Designing a minibinder for a pilus assembly protein from Acidimicrobiales

Target sequence: MVTMLTVIVQFGLYFHLRTVAHTAARHGIDHVRVVDGSTDEGIATANEFLDQSGRSLDDRQVAAERGATTSTMTVAGNVVSVVPGLSLRVEVTVDAPTERVTP

Starting binder sequence: SEEEIFKIFIKADREENRYWRKISKLDQKIAKIYSRMRREAKSMSKKEYKKYIEKIIKLKEKIIKLEKKISKVQREAIKEMLKEANN

Structure prediction before any mutation:
Amino acid sequence: MVTMLTVIVQFGLYFHLRTVAHTAARHGIDHVRVVDGSTDEGIATANEFLDQSGRSLDDRQVAAERGATTSTMTVAGNVVSVVPGLSLRVEVTVDAPTERVTP
Amino acid sequence: SEEEIFKIFIKADREENRYWRKISKLDQKIAKIYSRMRREAKSMSKKEYKKYIEKIIKLKEKIIKLEKKISKVQREAIKEMLKEANN
Repeated sequence: MVTMLTVIVQFGLYFHLRTVAHTAARHGIDHVRVVDGSTDEGIATANEFLDQSGRSLDDRQVAAERGATTSTMTVAGNVVSVVPGLSLRVEVTVDAPTERVTP
Repeated sequence: SEEEIFKIFIKADREENRYWRKISKLDQKIAKIYSRMRREAKSMSKKEYKKYIEKIIKLKEKIIKLEKKISKVQREAIKEMLKEANN
């Protein structure tokens, strides 16, 4: 039997993991945007944070792109389900200015 | 009802997103200050360096306040959901 309290716990888990995902993306993007930045290092940084604080995020996906003017990082995954049949997905994207080598 | 609980969730999610966007703008300002400091490193006085650091600290304080607002949005949403569950 699923109760409203269990649904509320599910939403609480979502709020927590969304905050964790945002924090991971904010840390990782700093490694992508800098001069000589690396998408691989940014992804590794975000995954390290998620390994510490976001293990309840299943089917995790971390992606980064260093664009000419804008760098982006996306952190996504499924919140571990405590309510059978209720699947919530976190997906956050942060962007930051790409630091360029200026003339 | 569960429908009302879901409506509370959606409202809180929307409000939280507004705060994250504000944090993103502040992060962008901090990034620009660091880039300026790097360009001026050779010529920057101790006084100019302290001014840049003070600006960054103030921006980080604003981010912390926004993070606290996000936490409050989450807590108030949970309280409202619990109140709805007792109705």

Every structure and binding outcome here is a prediction drawn from computer models of the complex, not a measurement.

1. What happens when the binder has tyrosine in place of Arg38, aspartate in place of Glu67 and glutamate in place of Gln74? Prediction: it binds much more weakly, so the starting design remains the current lead. Salt bridges to the target's Glu99 and Arg26 disappear at positions 38 and 67. Glu74 still lies against the target's Phe15 but loses glutamine's hydrogen bonds to that residue's backbone and to Thr19. With so many polar contacts gone at once, no single replacement can be blamed.

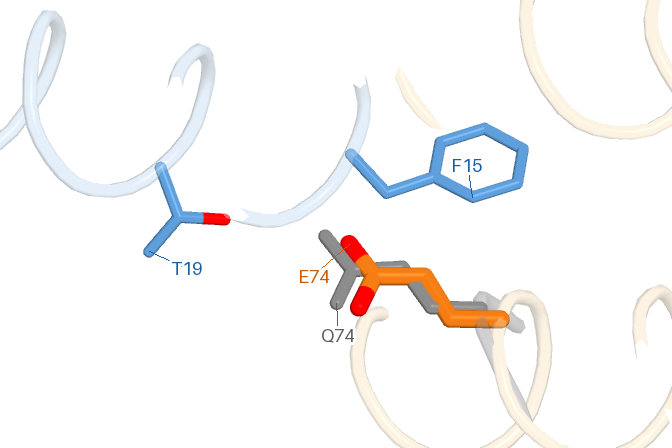
Glutamate in place of Gln74 near Phe15 and Thr19, with the old side chain gray, the new one orange and target residues blue. These views use one predicted model apiece and draw its polar contacts as dashes; the description keeps to bonds found in a majority of the models.

2. How does the binder fare with glutamate in place of Asn17 and serine in place of Trp20? Prediction: the pair is strongly deleterious and is dropped. On the binder's first helix, Asn17 hydrogen-bonds to the target's Arg18, whereas Glu17 finds no lasting partner despite its complementary charge. Trp20 covers the target's Thr19 and His22, but serine only grazes His22. Losing that broad ring plausibly accounts for much of the damage.

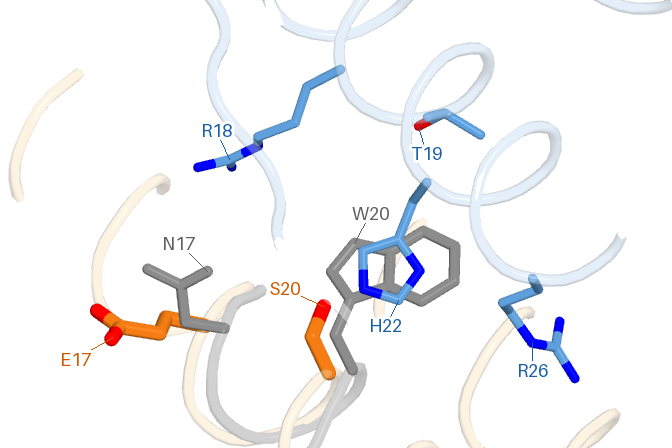
Serine in place of Trp20 and glutamate in place of Asn17, with the target's Arg18, Thr19, His22 and Arg26.

3. What about threonine in place of Ser1, tyrosine in place of Arg38 and glutamate in place of Ala77? Prediction: binding is far weaker, and the starting design stays. The variant has no reliable placement on the target, so its contacts cannot be read. Originally, Ser1 brushes the target's Met4, Arg38 pairs with Glu99 and Ala77 rests on Phe15. Losing a salt bridge and putting a charge beside an aromatic ring could both be costly.

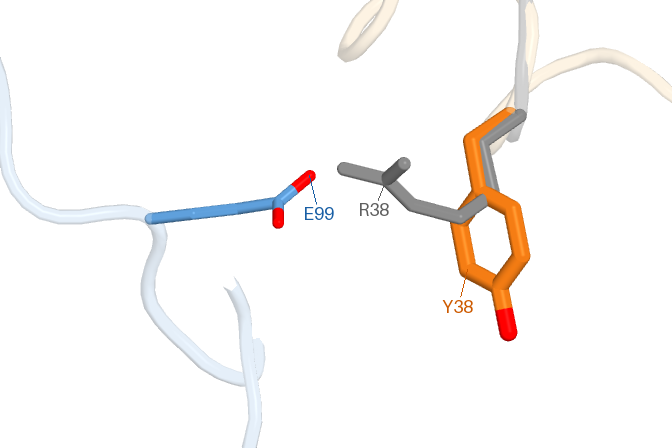
Tyrosine in place of Arg38 near the target's Glu99, with the variant overlaid on the earlier design's pose.

4. What comes of serine in place of Ala31 and threonine in place of Ala85? Prediction: they are expected to hurt, and neither is kept. Ala31 sits against the target's Pro97, while serine gives up that contact and only skims Arg33. Thr85 meets the target's Met4 just as alanine does. The clearer change is at 31, where a hydroxyl may suit the nonpolar proline ring poorly.

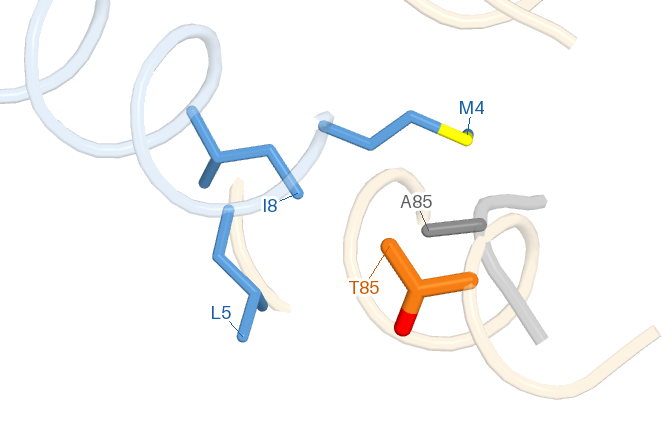
Threonine in place of Ala85, with the target's Met4, Leu5 and Ile8.

5. What is the effect of leucine in place of Glu2 and arginine in place of Lys32? Prediction: the binder holds on more tightly, and this variant becomes the current lead. Glu2 hardly reaches the target's Met4 and Val7, whereas leucine settles against Val7, a sensible match for a greasy surface. Neither residue at 32 holds a steady contact, though the binder's Arg38 gains one with the target's Val35. Leucine is the likelier contributor, but it is not tested alone.

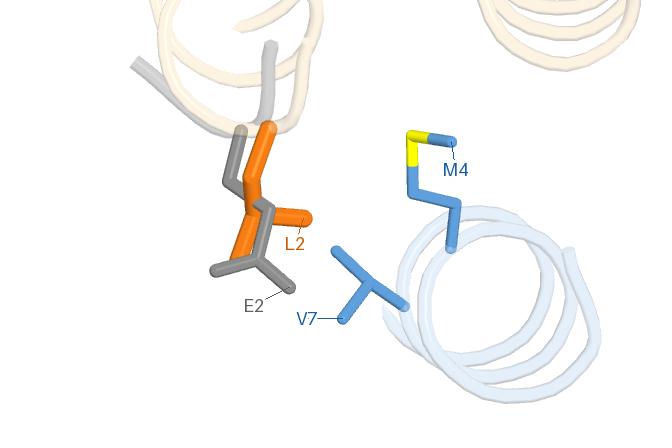
Leucine in place of Glu2, with the target's Met4 and Val7.

6. What follows from aspartate in place of Asn17, glutamine in place of Tyr34 and serine in place of Ala77? Prediction: they are beneficial, and all three carry forward into the current lead. Aspartate turns a hydrogen bond with the target's Arg18 into a salt bridge. Position 34 stays marginal, and Ser77 eases away from the target's Phe15. Elsewhere, the binder's Asp13 and Ala31 gain backbone hydrogen bonds with the target's Arg18 and Arg33, respectively. The new charge pair may help, though the credit belongs to the set.

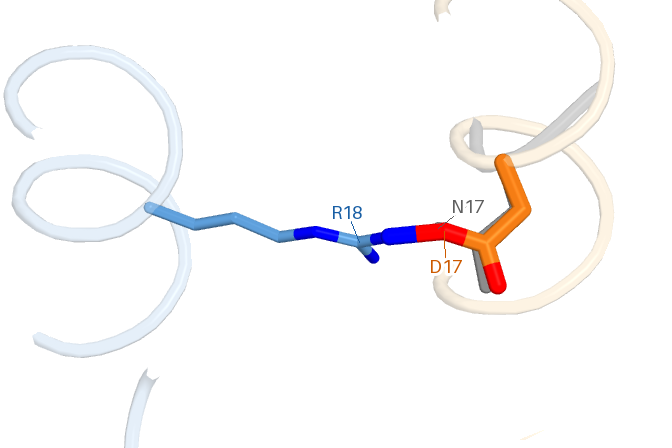
Aspartate in place of Asn17, with the target's Arg18.

7. How do tyrosine in place of Phe9 and glutamine in place of Arg32 affect things? Prediction: binding weakens, so the current lead stands. Phe9 nestles among the target's Phe11, Tyr14 and Phe15, and tyrosine keeps only the first two. Gln32 loses arginine's faint touch on the target's Pro97, and the binder's Asp13 loses its backbone hydrogen bond with Arg18. These modest shifts do not reveal which replacement matters.

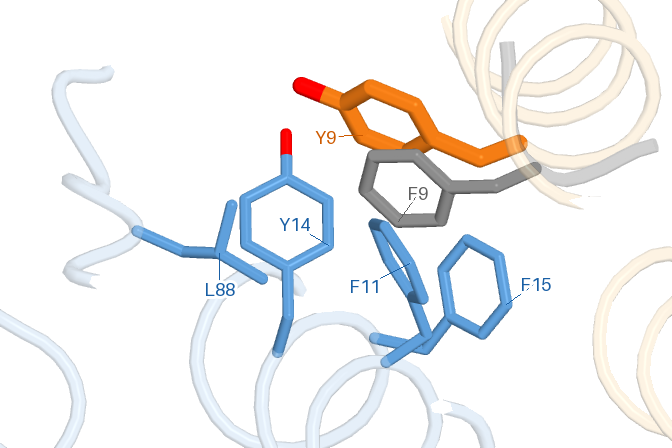
Tyrosine in place of Phe9, with the target's Phe11, Tyr14, Phe15 and Leu88.

8. What if the binder carries arginine in place of Phe9, tryptophan in place of Asp17 and threonine in place of Ser77? Prediction: the trio is expected to hurt badly and is discarded. Arg9 hydrogen-bonds to the target's Tyr14 but lets go of Phe15, and it brings a charge into an aromatic cluster. Trp17 forfeits the salt bridge to the target's Arg18 and gains no stable contact. Thr77 does reach Phe15, which apparently cannot make up the difference.

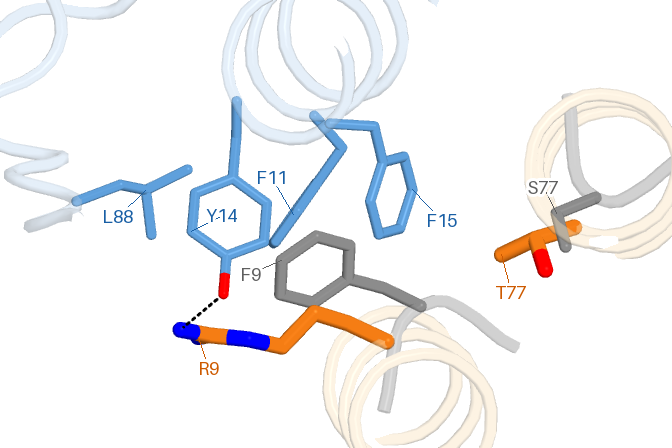
Arginine in place of Phe9 and threonine in place of Ser77, with the target's Phe11, Tyr14, Phe15 and Leu88.

9. Where do valine in place of Ile5, leucine in place of Phe6 and leucine in place of Ile78 leave the design? Prediction: the effect is neutral, and the current lead is retained. Val5 keeps the target's Met4 and Phe11 but not Ile8, Leu6 still meets Phe11, and Leu78 trades Ile8 for Gly12 while holding Phe15. This hydrophobic face seems to accept several nonpolar shapes.

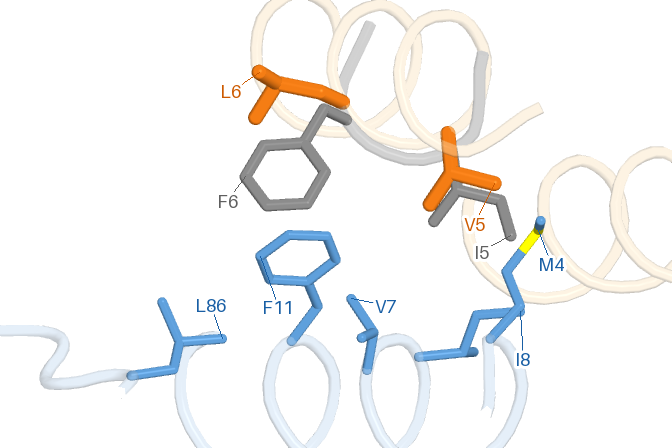
Valine in place of Ile5 and leucine in place of Phe6, with the target's Met4, Val7, Ile8, Phe11 and Leu86.

10. What do valine in place of Trp20 and aspartate in place of Glu67 do? Prediction: they are deleterious, and both are set aside. Valine reaches the target's His22 but not Thr19. Aspartate, one carbon shorter than glutamate, no longer forms the salt bridge with the target's Arg26, and the binder's Ile23 loses that arginine too. Both positions appear to need reach.

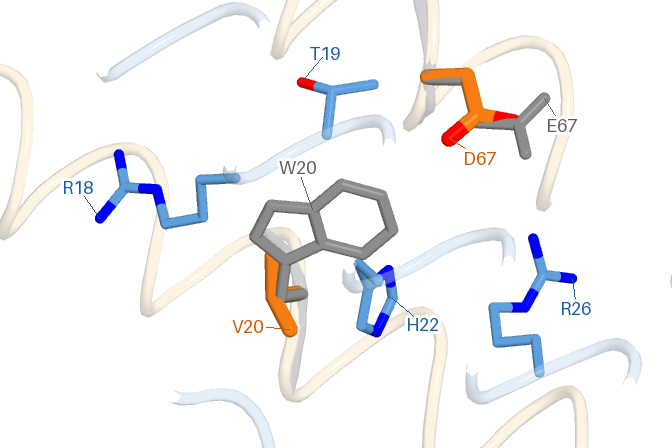
Valine in place of Trp20 and aspartate in place of Glu67, with the target's Arg18, Thr19, His22 and Arg26.

11. How does the design respond to histidine in place of Trp20 and threonine in place of Ser77? Prediction: it binds more weakly than the current lead, which stays. Histidine's smaller ring contacts the target's His22 but misses Thr19. Thr77 moves onto the target's Phe15, while the binder's Met81 comes off it. Serine, valine and histidine at 20 all lose Thr19, suggesting that tryptophan's breadth matters, although each comes with another replacement.

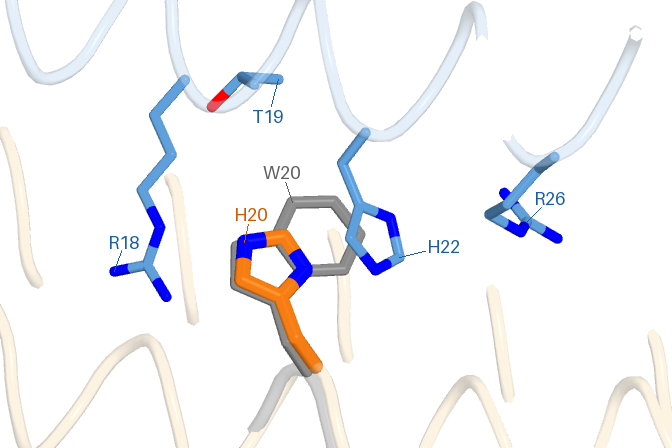
Histidine in place of Trp20, with the target's Arg18, Thr19, His22 and Arg26.

12. What results from isoleucine in place of Phe6, asparagine in place of Asp13 and alanine in place of Gln74? Prediction: binding is about the same, and nothing is adopted. Ile6 maintains the contact with the target's Phe11. Asn13 surrenders aspartate's bonds to the target's Tyr14 and Arg18, salt bridge included, and Ala74 touches Phe15 without glutamine's hydrogen bonds. The contacts do not explain why these losses cost so little, but they caution against treating every polar bond as essential.

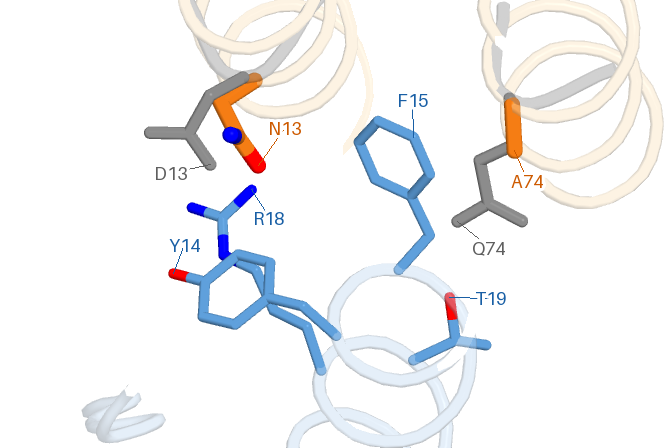
Asparagine in place of Asp13 and alanine in place of Gln74, with the target's Tyr14, Phe15, Arg18 and Thr19.

13. What happens with threonine in place of Ile5 and leucine in place of Ala31? Prediction: binding is much weaker, leaving the current lead in place. Thr5 loses the target's Ile8, as valine does in a neutral trial, but also brings a hydroxyl to a nonpolar patch. Leu31 still contacts the target's Arg33 and Pro97, yet its backbone hydrogen bond with Arg33 is gone, and the binder's Ser35 parts from Glu99. The larger side chain may wedge this region apart.

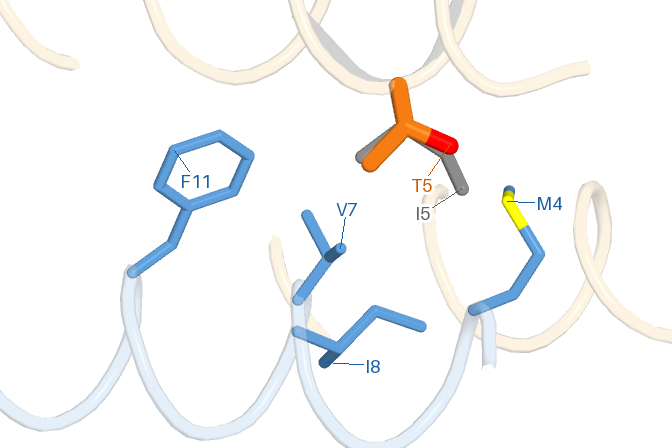
Threonine in place of Ile5, with the target's Met4, Val7, Ile8 and Phe11.

14. How about valine in place of Ala31 and tryptophan in place of Gln74? Prediction: the pair is strongly deleterious and goes no further. Like leucine, Val31 loses the backbone hydrogen bond with the target's Arg33, and the binder's Ser35 again disengages, which points to tight space around 31. Trp74 lies on the target's Phe15 without hydrogen bonds. Since alanine is tolerated without them, any cost at 74 more likely comes from bulk.

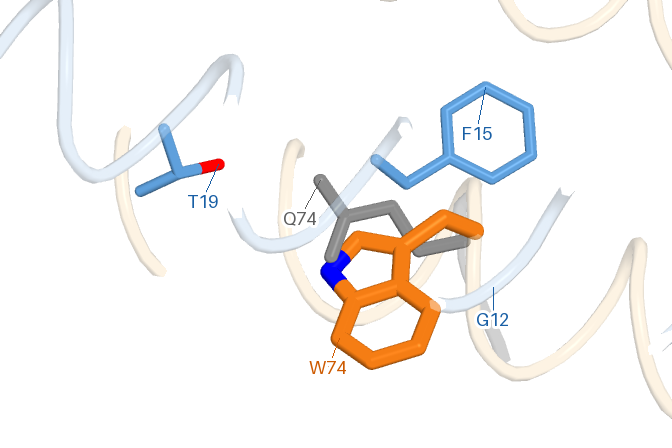
Tryptophan in place of Gln74, with the target's Gly12, Phe15 and Thr19.

15. What is the outcome of methionine in place of Leu2, tyrosine in place of Phe9 and lysine in place of Ile78? Prediction: they are neutral together, and the current lead holds. Met2 extends from the target's Val7 to Thr3 and Met4, while Lys78 abandons Ile8 and Phe15, so gain and loss may cancel. Tyr9 keeps all three aromatic partners this time, so its fit seems to depend on the accompanying replacements.

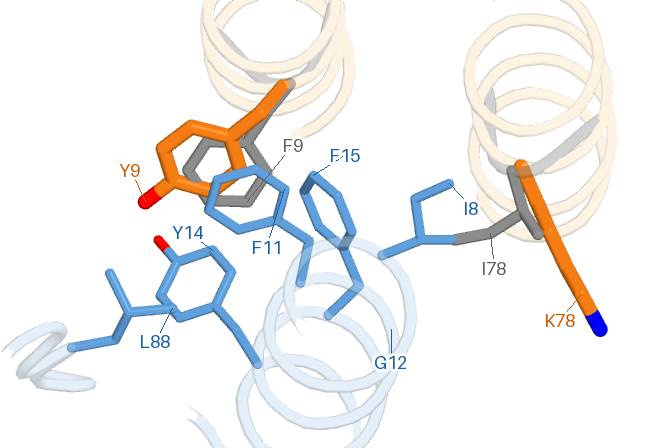
Tyrosine in place of Phe9 and lysine in place of Ile78, with the target's Ile8, Phe11, Gly12, Tyr14, Phe15 and Leu88.

16. What do valine in place of Ile5 and serine in place of Glu16 bring? Prediction: binding changes little, and neither is taken up. Val5 retains only the target's Phe11, losing Met4 and Ile8. Glu16 merely skirts the target's Phe15, Arg18 and Thr19, so serine has little to forfeit. The binder's Gln74 also sheds its hydrogen bonds, another sign that they may be dispensable.

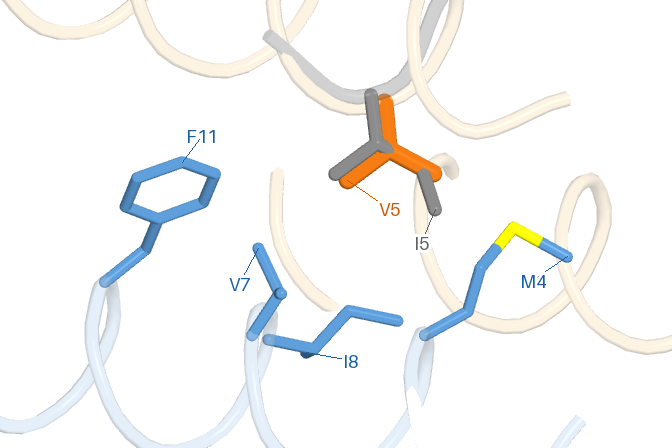
Valine in place of Ile5, with the target's Met4, Val7, Ile8 and Phe11.

17. How do asparagine in place of Gln74 and methionine in place of Ala85 play out? Prediction: the effect is neutral, so the current lead continues. The shorter Asn74 contacts the target's Phe15 but makes neither hydrogen bond. Met85 stretches beyond the target's Met4 to Leu5 and Ile8, while the binder's Ile78 and Met81 slip off Phe15. Added packing at the end of the second helix may simply offset what is lost farther along it.

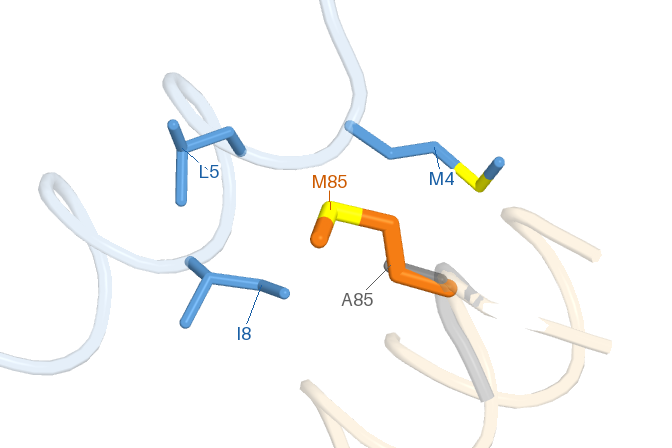
Methionine in place of Ala85, with the target's Met4, Leu5 and Ile8.

18. What comes of phenylalanine in place of Leu2 and arginine in place of Asp17? Prediction: binding is roughly unchanged, and the current lead is kept. Phe2 spreads over the target's Thr3, Met4 and Val7. Arg17 swaps the salt bridge for a like charge beside the target's Arg18, but rests against that residue and hydrogen-bonds to Tyr14. The binder's Glu16 now pairs with Arg18, which may cushion the charge reversal.

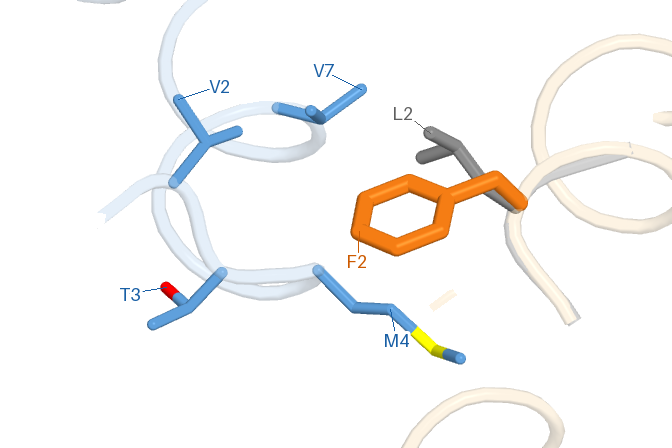
Phenylalanine in place of Leu2, with the target's Val2, Thr3, Met4 and Val7.

The best design overall comes from trial 6 and is predicted to bind more tightly than the start. It carries Leu2, Asp17, Arg32, Gln34 and Ser77, and its modelled interface is well defined.

Final binder sequence: SLEEIFKIFIKADREEDRYWRKISKLDQKIARIQSRMRREAKSMSKKEYKKYIEKIIKLKEKIIKLEKKISKVQRESIKEMLKEANN

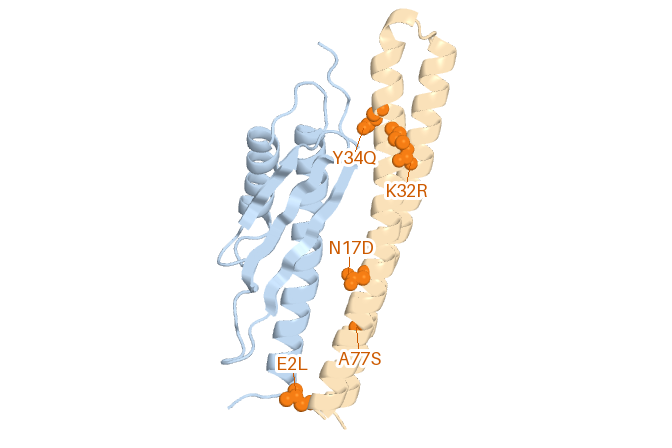
The final complex, with the target pale blue, the binder pale orange and side chains that differ from the start as orange spheres.

For this target, the predictions favor nonpolar cover over the helical face running from Met4 to Phe15. Binder positions 2, 5, 6, 9, 12, 78, 81, 82 and 85 supply it. Several accept other hydrophobic shapes, while an aromatic ring looks safest at 9. Farther along, the models favor tryptophan at binder position 20, spanning the target's Thr19 and His22, and alanine at 31, close against Arg33 and Pro97.

Polar contacts complete the predicted interface. The binder's Asp13 and Asp17 pair with the target's Arg18, though both can change in some combinations. The binder's Asp27 and the long Glu67 meet the target's Arg26, Gln28 bonds to Asp95, and Ser35 and Arg38 engage Glu99. Position 74 accepts glutamine or a smaller uncharged residue.

The predictions argue against shrinking Trp20, enlarging Ala31, shortening Glu67, putting tyrosine at 38, or placing glutamate or tryptophan at 74. Threonine at 5 and arginine at 9 also look risky. Because every trial combines replacements, each of these preferences remains an inference.